How can a small helical protein grip a patch of strands and loops where greasy side chains sit among charged and polar ones? Burying hydrocarbon helps, but burying a polar group without a partner carries a cost. The target here is a Streptomyces killer toxin-like beta/gamma crystallin domain-containing protein from Gordonia amarae, possibly just one domain of it.

Target: MSNRITRLKRAAVLGTAGLLAAGTVALGGGATAQAYPYDGFPGGRYCVSQNVIKAETNASQVLICRVPGSSQYVYKGKGKRNGLWVTIWNVNRYGNTFWAYNNGYSYRISPANLTIRNPQGAVISREYWWYYRQSGW

Starting 64-residue binder: QPPLTEDDKQEYKAGEMLKKIKKAKSKEEEEAIIEEYAKLSGEPDLNKTKETHRAVVKNFKRSQ

In silico complex, binder last:
Amino acid sequence: MSNRITRLKRAAVLGTAGLLAAGTVALGGGATAQAYPYDGFPGGRYCVSQNVIKAETNASQVLICRVPGSSQYVYKGKGKRNGLWVTIWNVNRYGNTFWAYNNGYSYRISPANLTIRNPQGAVISREYWWYYRQSGW
Amino acid sequence: QPPLTEDDKQEYKAGEMLKKIKKAKSKEEEEAIIEEYAKLSGEPDLNKTKETHRAVVKNFKRSQ
Repeated sequence: MSNRITRLKRAAVLGTAGLLAAGTVALGGGATAQAYPYDGFPGGRYCVSQNVIKAETNASQVLICRVPGSSQYVYKGKGKRNGLWVTIWNVNRYGNTFWAYNNGYSYRISPANLTIRNPQGAVISREYWWYYRQSGW
Repeated sequence: QPPLTEDDKQEYKAGEMLKKIKKAKSKEEEEAIIEEYAKLSGEPDLNKTKETHRAVVKNFKRSQ
């Protein structure tokens, strides 16, 4: 079936288990109003701190963001067919390659491509970047 | 100043949790912080959410 059917589905908030506050604590006081000095995708999502990777294929938009004030990373990806963003918090860096893990699936972000593996380890997608920018580590 | 999105809030909350983890003095304190932030996320599957938070904490500590 077409992308329209996927885009029309009303998915719950997509992504991994988020760290969303239940509305009882204001974020970081005045510091949360700081401008976004780093890139994202217009009409989509941005990094609130350093954007380490910004990359795009015909099928996907991908960000690797540094978690504010830490050495940790977060992955944000959009599937263009369904128009939905996913946030993946379980992210590791090995050299110039990032690995994000969600529900047994792995997403390997290398300078050449995005490789997605299912829980059995089989490659189910390999998408070569037509845009790839690294802005630090 | 533009208002923070829910995605932005999650990134700041992750940083807040890791700051507390860095100061934790025991495994029990770490698990309490993990549970606190997993519950604050509002996600329906608490056990899965806690596993995600534990993985983030583990990766953070490994990278210290």

All structures and binding effects here are predictions from modelled interfaces, not measurements. Each design modifies the baseline, the best binder so far. Residues belong to the binder unless marked as the target's.

## Positions 4 and 37

Loop residue L4 rests against target L27, while Y37 in helix 2 grazes target L19. What does L4I+Y37F do?

It scores below the starting baseline. No reliable pose emerges, so the effects of moving a branch point and removing a hydroxyl cannot be separated.

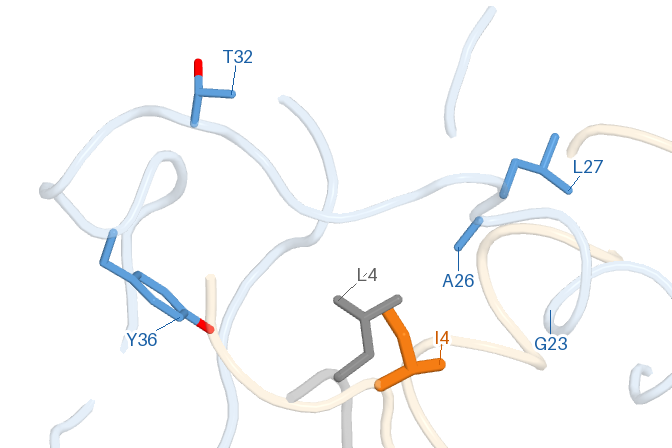
L4I near target A26 and L27, with the old side chain gray, the new one orange and target residues blue. Only one of the repeated predictions is pictured each time, with dashes for its possible hydrogen bonds; only those that persist from model to model count as bonds in the text.

## Position 17

M17 in helix 1 lies against target L19. How does M17Q fare?

The modelled interaction gets weaker, and the binder's placement becomes uncertain. A polar amide may be a poorer neighbor for leucine than methionine is.

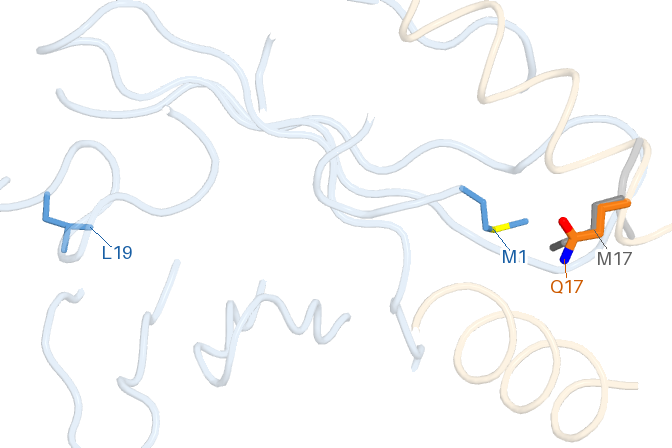
M17Q near target M1 and L19.

## Positions 10 and 14

In helix 1, Q10 touches target L20 and W89, and A14 touches target L19 and W89. What follows from Q10N+A14L?

The pair is predicted to stabilize the complex greatly and becomes the baseline. The binder shifts: N10 keeps target W89, and L14 packs against target V67 and W89. D7 gains packing on target T87 and W89, while D8 takes over its salt bridge to target R45. Leucine plausibly fills hydrophobic space that alanine cannot, though either replacement could contribute.

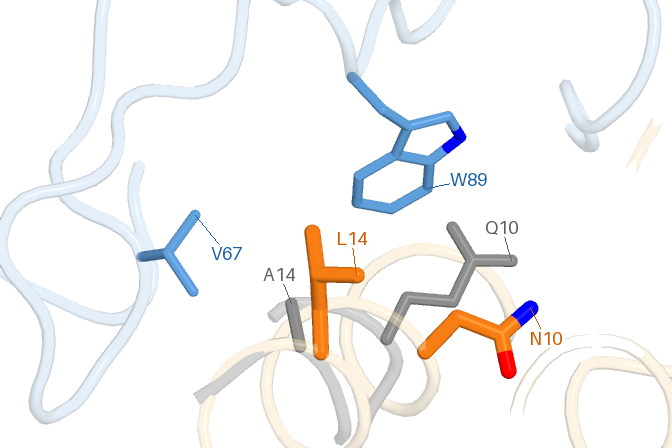
Q10N+A14L beside target V67 and W89, with the old binder overlaid on the new pose.

## Positions 6 and 7

E6 has no lasting target contact; its helix 1 neighbor D7 hydrogen-bonds to target T87 and packs against target T87 and W89. What about E6Y+D7H?

This design scores far below the baseline and has no dependable pose. Losing aspartate's hydrogen bond is one possible cause, but the pair also removes two negative charges near a basic patch.

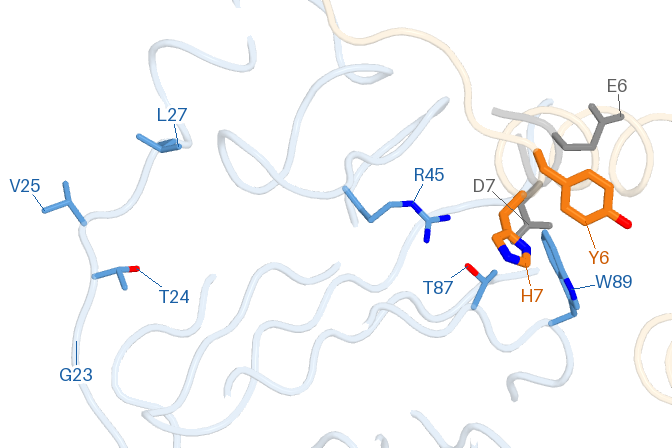
E6Y+D7H near target R45, T87 and W89.

## Positions 6 and 14

E6 has no steady partner, whereas L14 meets target V67 and W89. How does E6P+L14V compare?

The modelled interaction gets much weaker. V14 keeps both partners, but the pose moves and D7 and N10 leave target W89. Valine is shorter and less suited to a helix, and proline constrains the backbone, so either might disturb the fit.

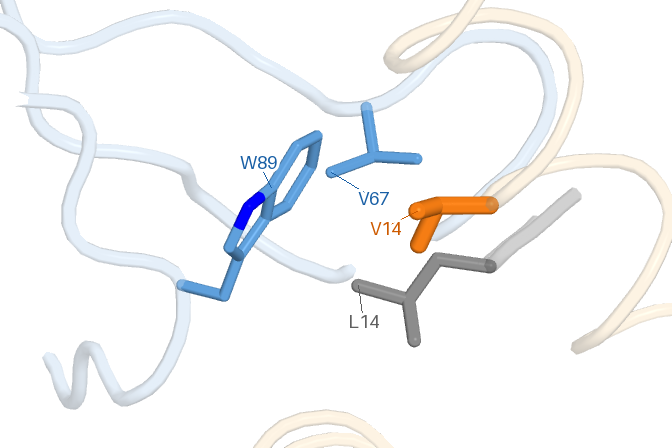
L14V beside target V67 and W89.

## Positions 10 and 18

Along helix 1, N10 contacts target W89 and L18 contacts target Q72. What is the effect of N10L+L18K?

It is predicted to destabilize the complex severely. With no trustworthy pose, it is unclear whether the cost lies in losing the small amide or adding a charge.

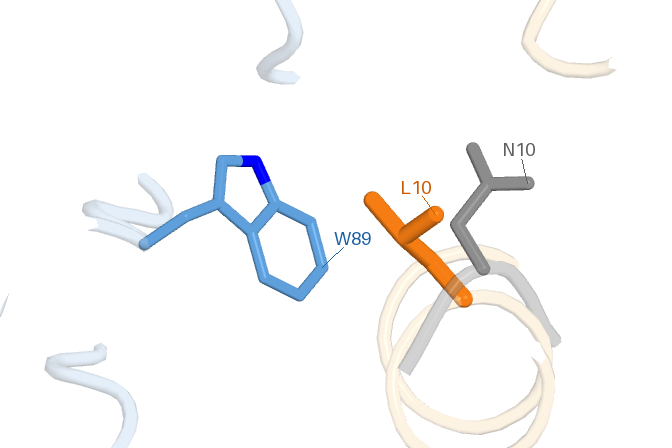
N10L beside target W89, with the variant overlaid on the earlier pose.

## Position 9

K9 in helix 1 makes no steady target contact. Does K9Y matter?

It scores below the baseline. Y9 finds no partner either, but the binder shifts, losing the bridge from D8 to target R45 and a hydrogen bond from R62 to target N92. Any effect appears indirect.

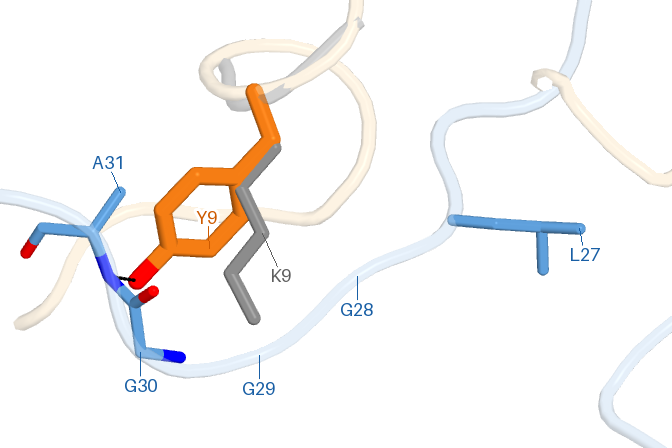
K9Y near target L27 through A31, with the old binder overlaid on the new pose.

## Position 40

L40 in helix 2 has no persistent contact in the current pose. What happens with L40K?

The modelled interaction is essentially unchanged, and the baseline stays. K40 also lacks a partner. R62 again loses target N92, suggesting that this bond contributes little.

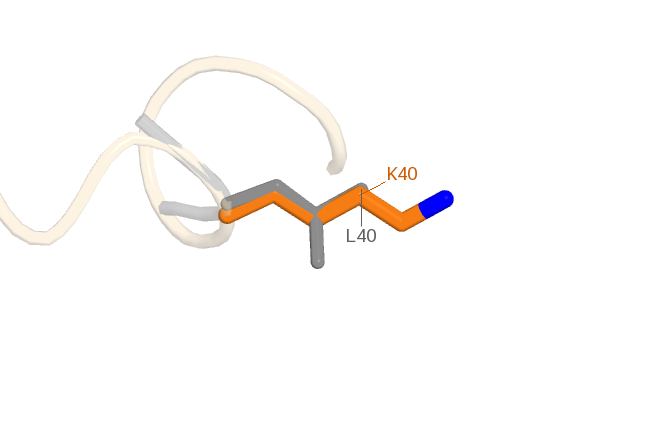
L40K, with the old binder overlaid on the new pose and no target residue close enough to draw.

## Positions 10 and 55

N10 sits against target W89, and A55 in helix 3 against target N90. What does the bulk of N10W+A55L do?

The design scores far below the baseline. W10 touches target R4 and W89, but L55 only brushes target N90. In the shifted pose, E11 loses target V74 and T52 loses target W89, so the larger side chains may be prying the surfaces apart.

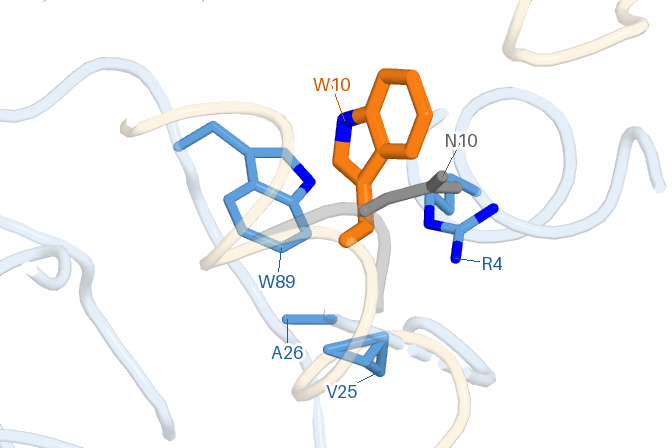
N10W near target R4 and W89, with the old binder overlaid on the new pose.

## Positions 43 and 46

Neither E43, in a loop, nor L46, in helix 3, steadily touches the target. How does E43K+L46V fare?

The modelled interaction gets stronger, and this becomes the baseline. Neither new residue gains a contact, but the pose adjusts and Y12 hydrogen-bonds to the backbone of target V48. The benefit may come through helix positioning and cannot be assigned to either replacement.

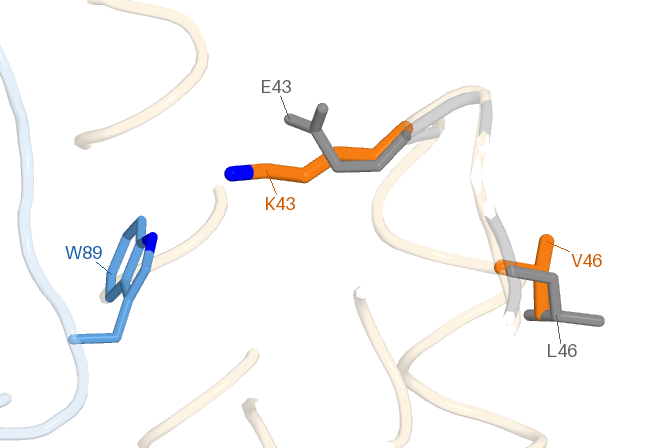
E43K+L46V and target W89, with the old binder overlaid on the new pose.

## Position 9 again

K9 still has no steady partner. What does K9Y do on this baseline?

It is predicted to destabilize the complex substantially. The pose moves while Y9 remains without a partner, and the contacts do not explain the loss.

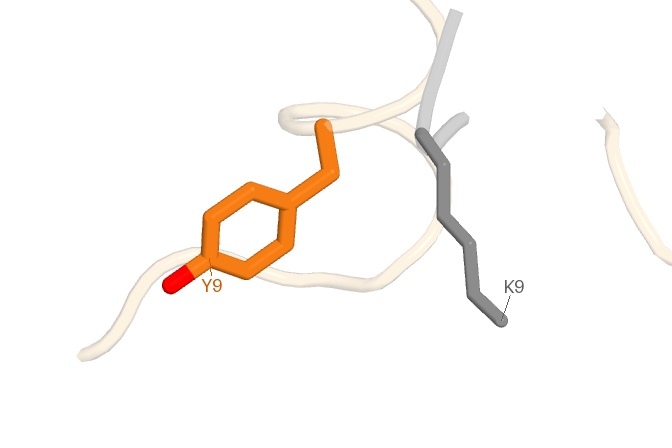
K9Y, with no target residue close enough to draw.

## Positions 8 and 19

In helix 1, D8 forms salt bridges with target R45 and K76 and packs against target V48; K19 skims target G69. What comes of D8E+K19T?

The modelled interaction becomes far weaker, with no convincing pose. Glutamate keeps the charge but may reach too far, and threonine may also unsettle the helix.

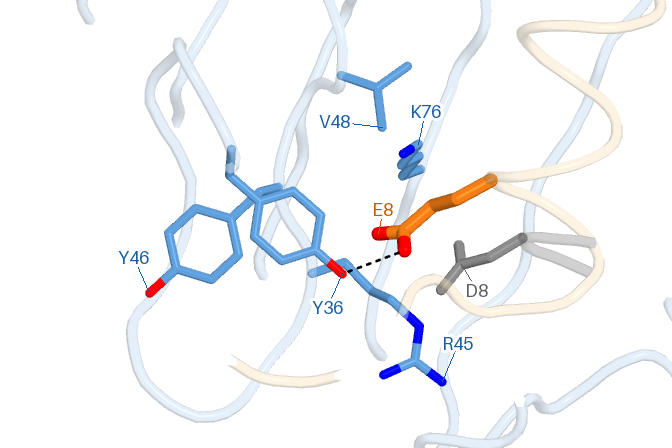
D8E near target R45, V48 and K76.

## Position 11

E11 in helix 1 forms a salt bridge with target K76 and lies against target V48, V74 and W89. How does E11L compare?

It scores above the baseline and replaces it. L11 packs against target V67, P68, V74 and W89. As the binder shifts, Q1 and P2 reach target Y38 and L4 reaches target V48, although D8 loses its bridge to target R45. In this largely nonpolar hollow, hydrocarbon packing probably outweighs the lost salt bridges.

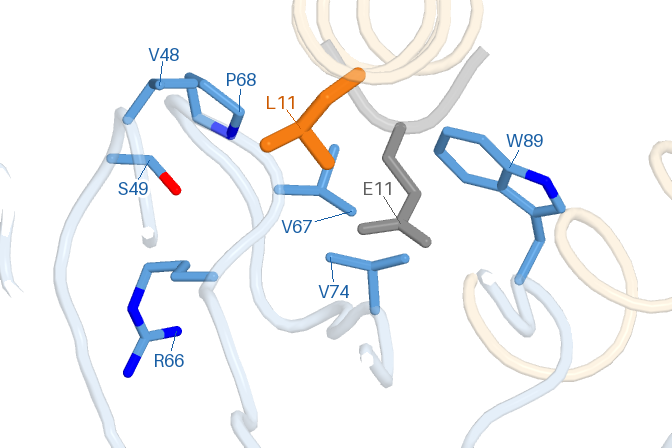
E11L among target V67, P68, V74 and W89.

## Position 59

N59 in helix 3 hydrogen-bonds to target N90 and N92. What does the extra methylene of N59Q do?

It is predicted to destabilize the complex. The pose shifts, and Q59 touches target N92 but makes neither hydrogen bond. The longer side chain probably misplaces the amide.

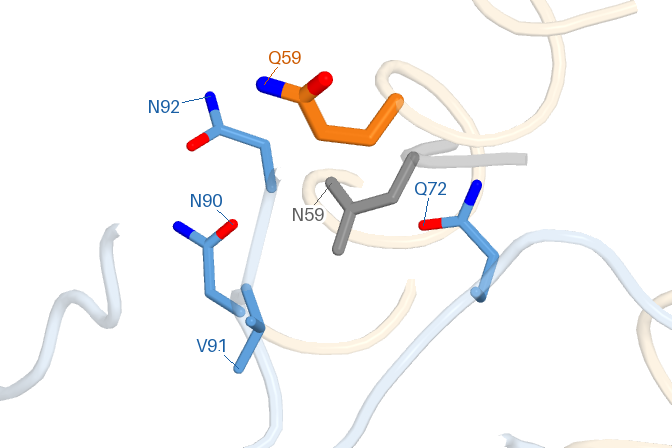
N59Q near target N90 and N92.

## Positions 18 and 55

L18 rests on target Q72, and A55 on target N90. What is the result of L18E+A55R?

The design falls far below the baseline in score and cannot be placed reliably. Both replacements put charges against neutral partners, perhaps at a cost in lost hydration, and arginine adds bulk.

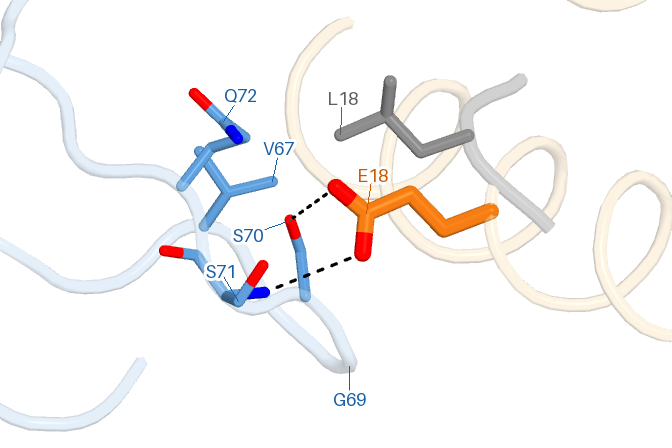
L18E near target S70, S71 and Q72.

## Positions 18 and 60

L18 and helix 3 residue F60 both contact target Q72. How does L18I+F60H fare?

It scores about level with the baseline, which is kept. Both new residues retain target Q72 and I18 adds target S70, while V56 loses target W89. Keeping a hydrocarbon and a ring may preserve the fit, or opposing effects may cancel.

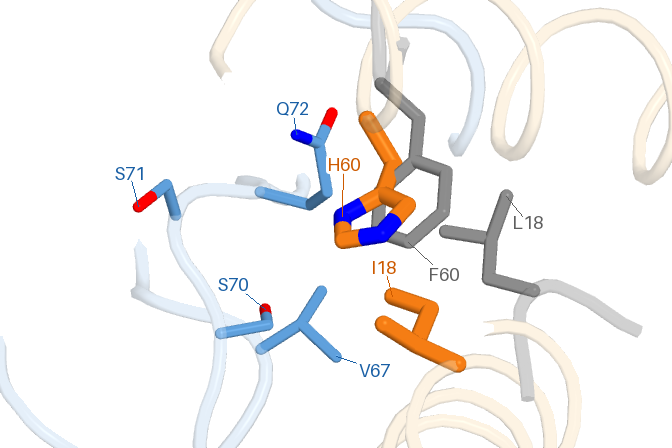
L18I+F60H near target S70 and Q72.

## Position 11 again

L11 nestles among target V67, P68, V74 and W89. What happens with L11G?

The modelled interaction gets weaker. G11 makes only glancing contact, D7 and N10 lose target W89, and L14 loses target V67. Leucine appears to seat its neighbors as well as fill the hollow, though glycine may also loosen the helix.

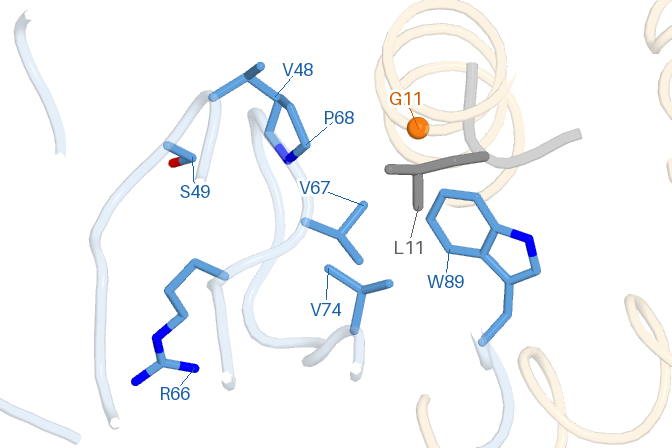
L11G among target V67, P68, V74 and W89.

## Position 5

T5, in the loop before helix 1, touches target R45. What does T5H do?

It scores below the baseline. H5 still touches target R45, so contacts offer no explanation. Threonine often caps the start of a helix, and histidine may do that less well.

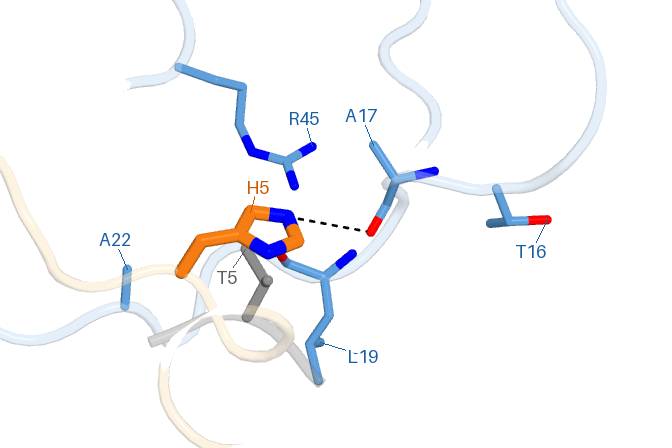
T5H near target L19 and R45.

## Position 14

L14 packs against target V67 and W89. What is the effect of L14R?

The complex is predicted to be greatly destabilized, and no reliable pose remains. A long, charged side chain probably suits this nonpolar surface poorly.

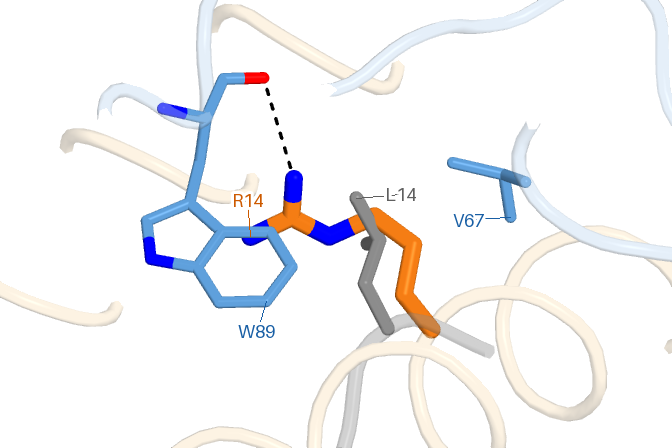
L14R beside target V67 and W89.

## What this target asks of a binder

The best design carries Q10N+E11L+A14L+E43K+L46V. It scores far above the start and has a confidently predicted interface.

Final binder: QPPLTEDDKNLYKLGEMLKKIKKAKSKEEEEAIIEEYAKLSGKPDVNKTKETHRAVVKNFKRSQ

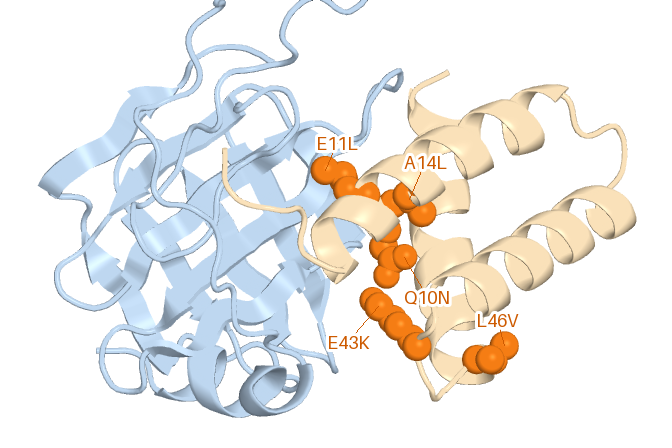
The final complex, with the target pale blue, the binder pale orange and side chains that differ from the start as orange spheres.

The predictions favor a hydrophobic center on helix 1, with leucines at 11 and 14 against target V67, P68, V74 and W89. The evidence is clearest at 11, where leucine scores above both glutamate and glycine. T52 and V56 add packing on target W89 from helix 3.

Around that center, the models favor short polar side chains: D7 bonding to target T87, D8 pairing with target K76, N10 beside target W89, and N59 bonding to target N90 and N92. Only at 59 is length tested alone. Y12 also bonds to the backbone of target V48.

The predictions argue against arginine at 14, glutamine at 59, tyrosine at 9 and histidine at 5. Bulk at 10 or 55 and charge at 18 also look unfavorable, though that evidence comes only from paired replacements.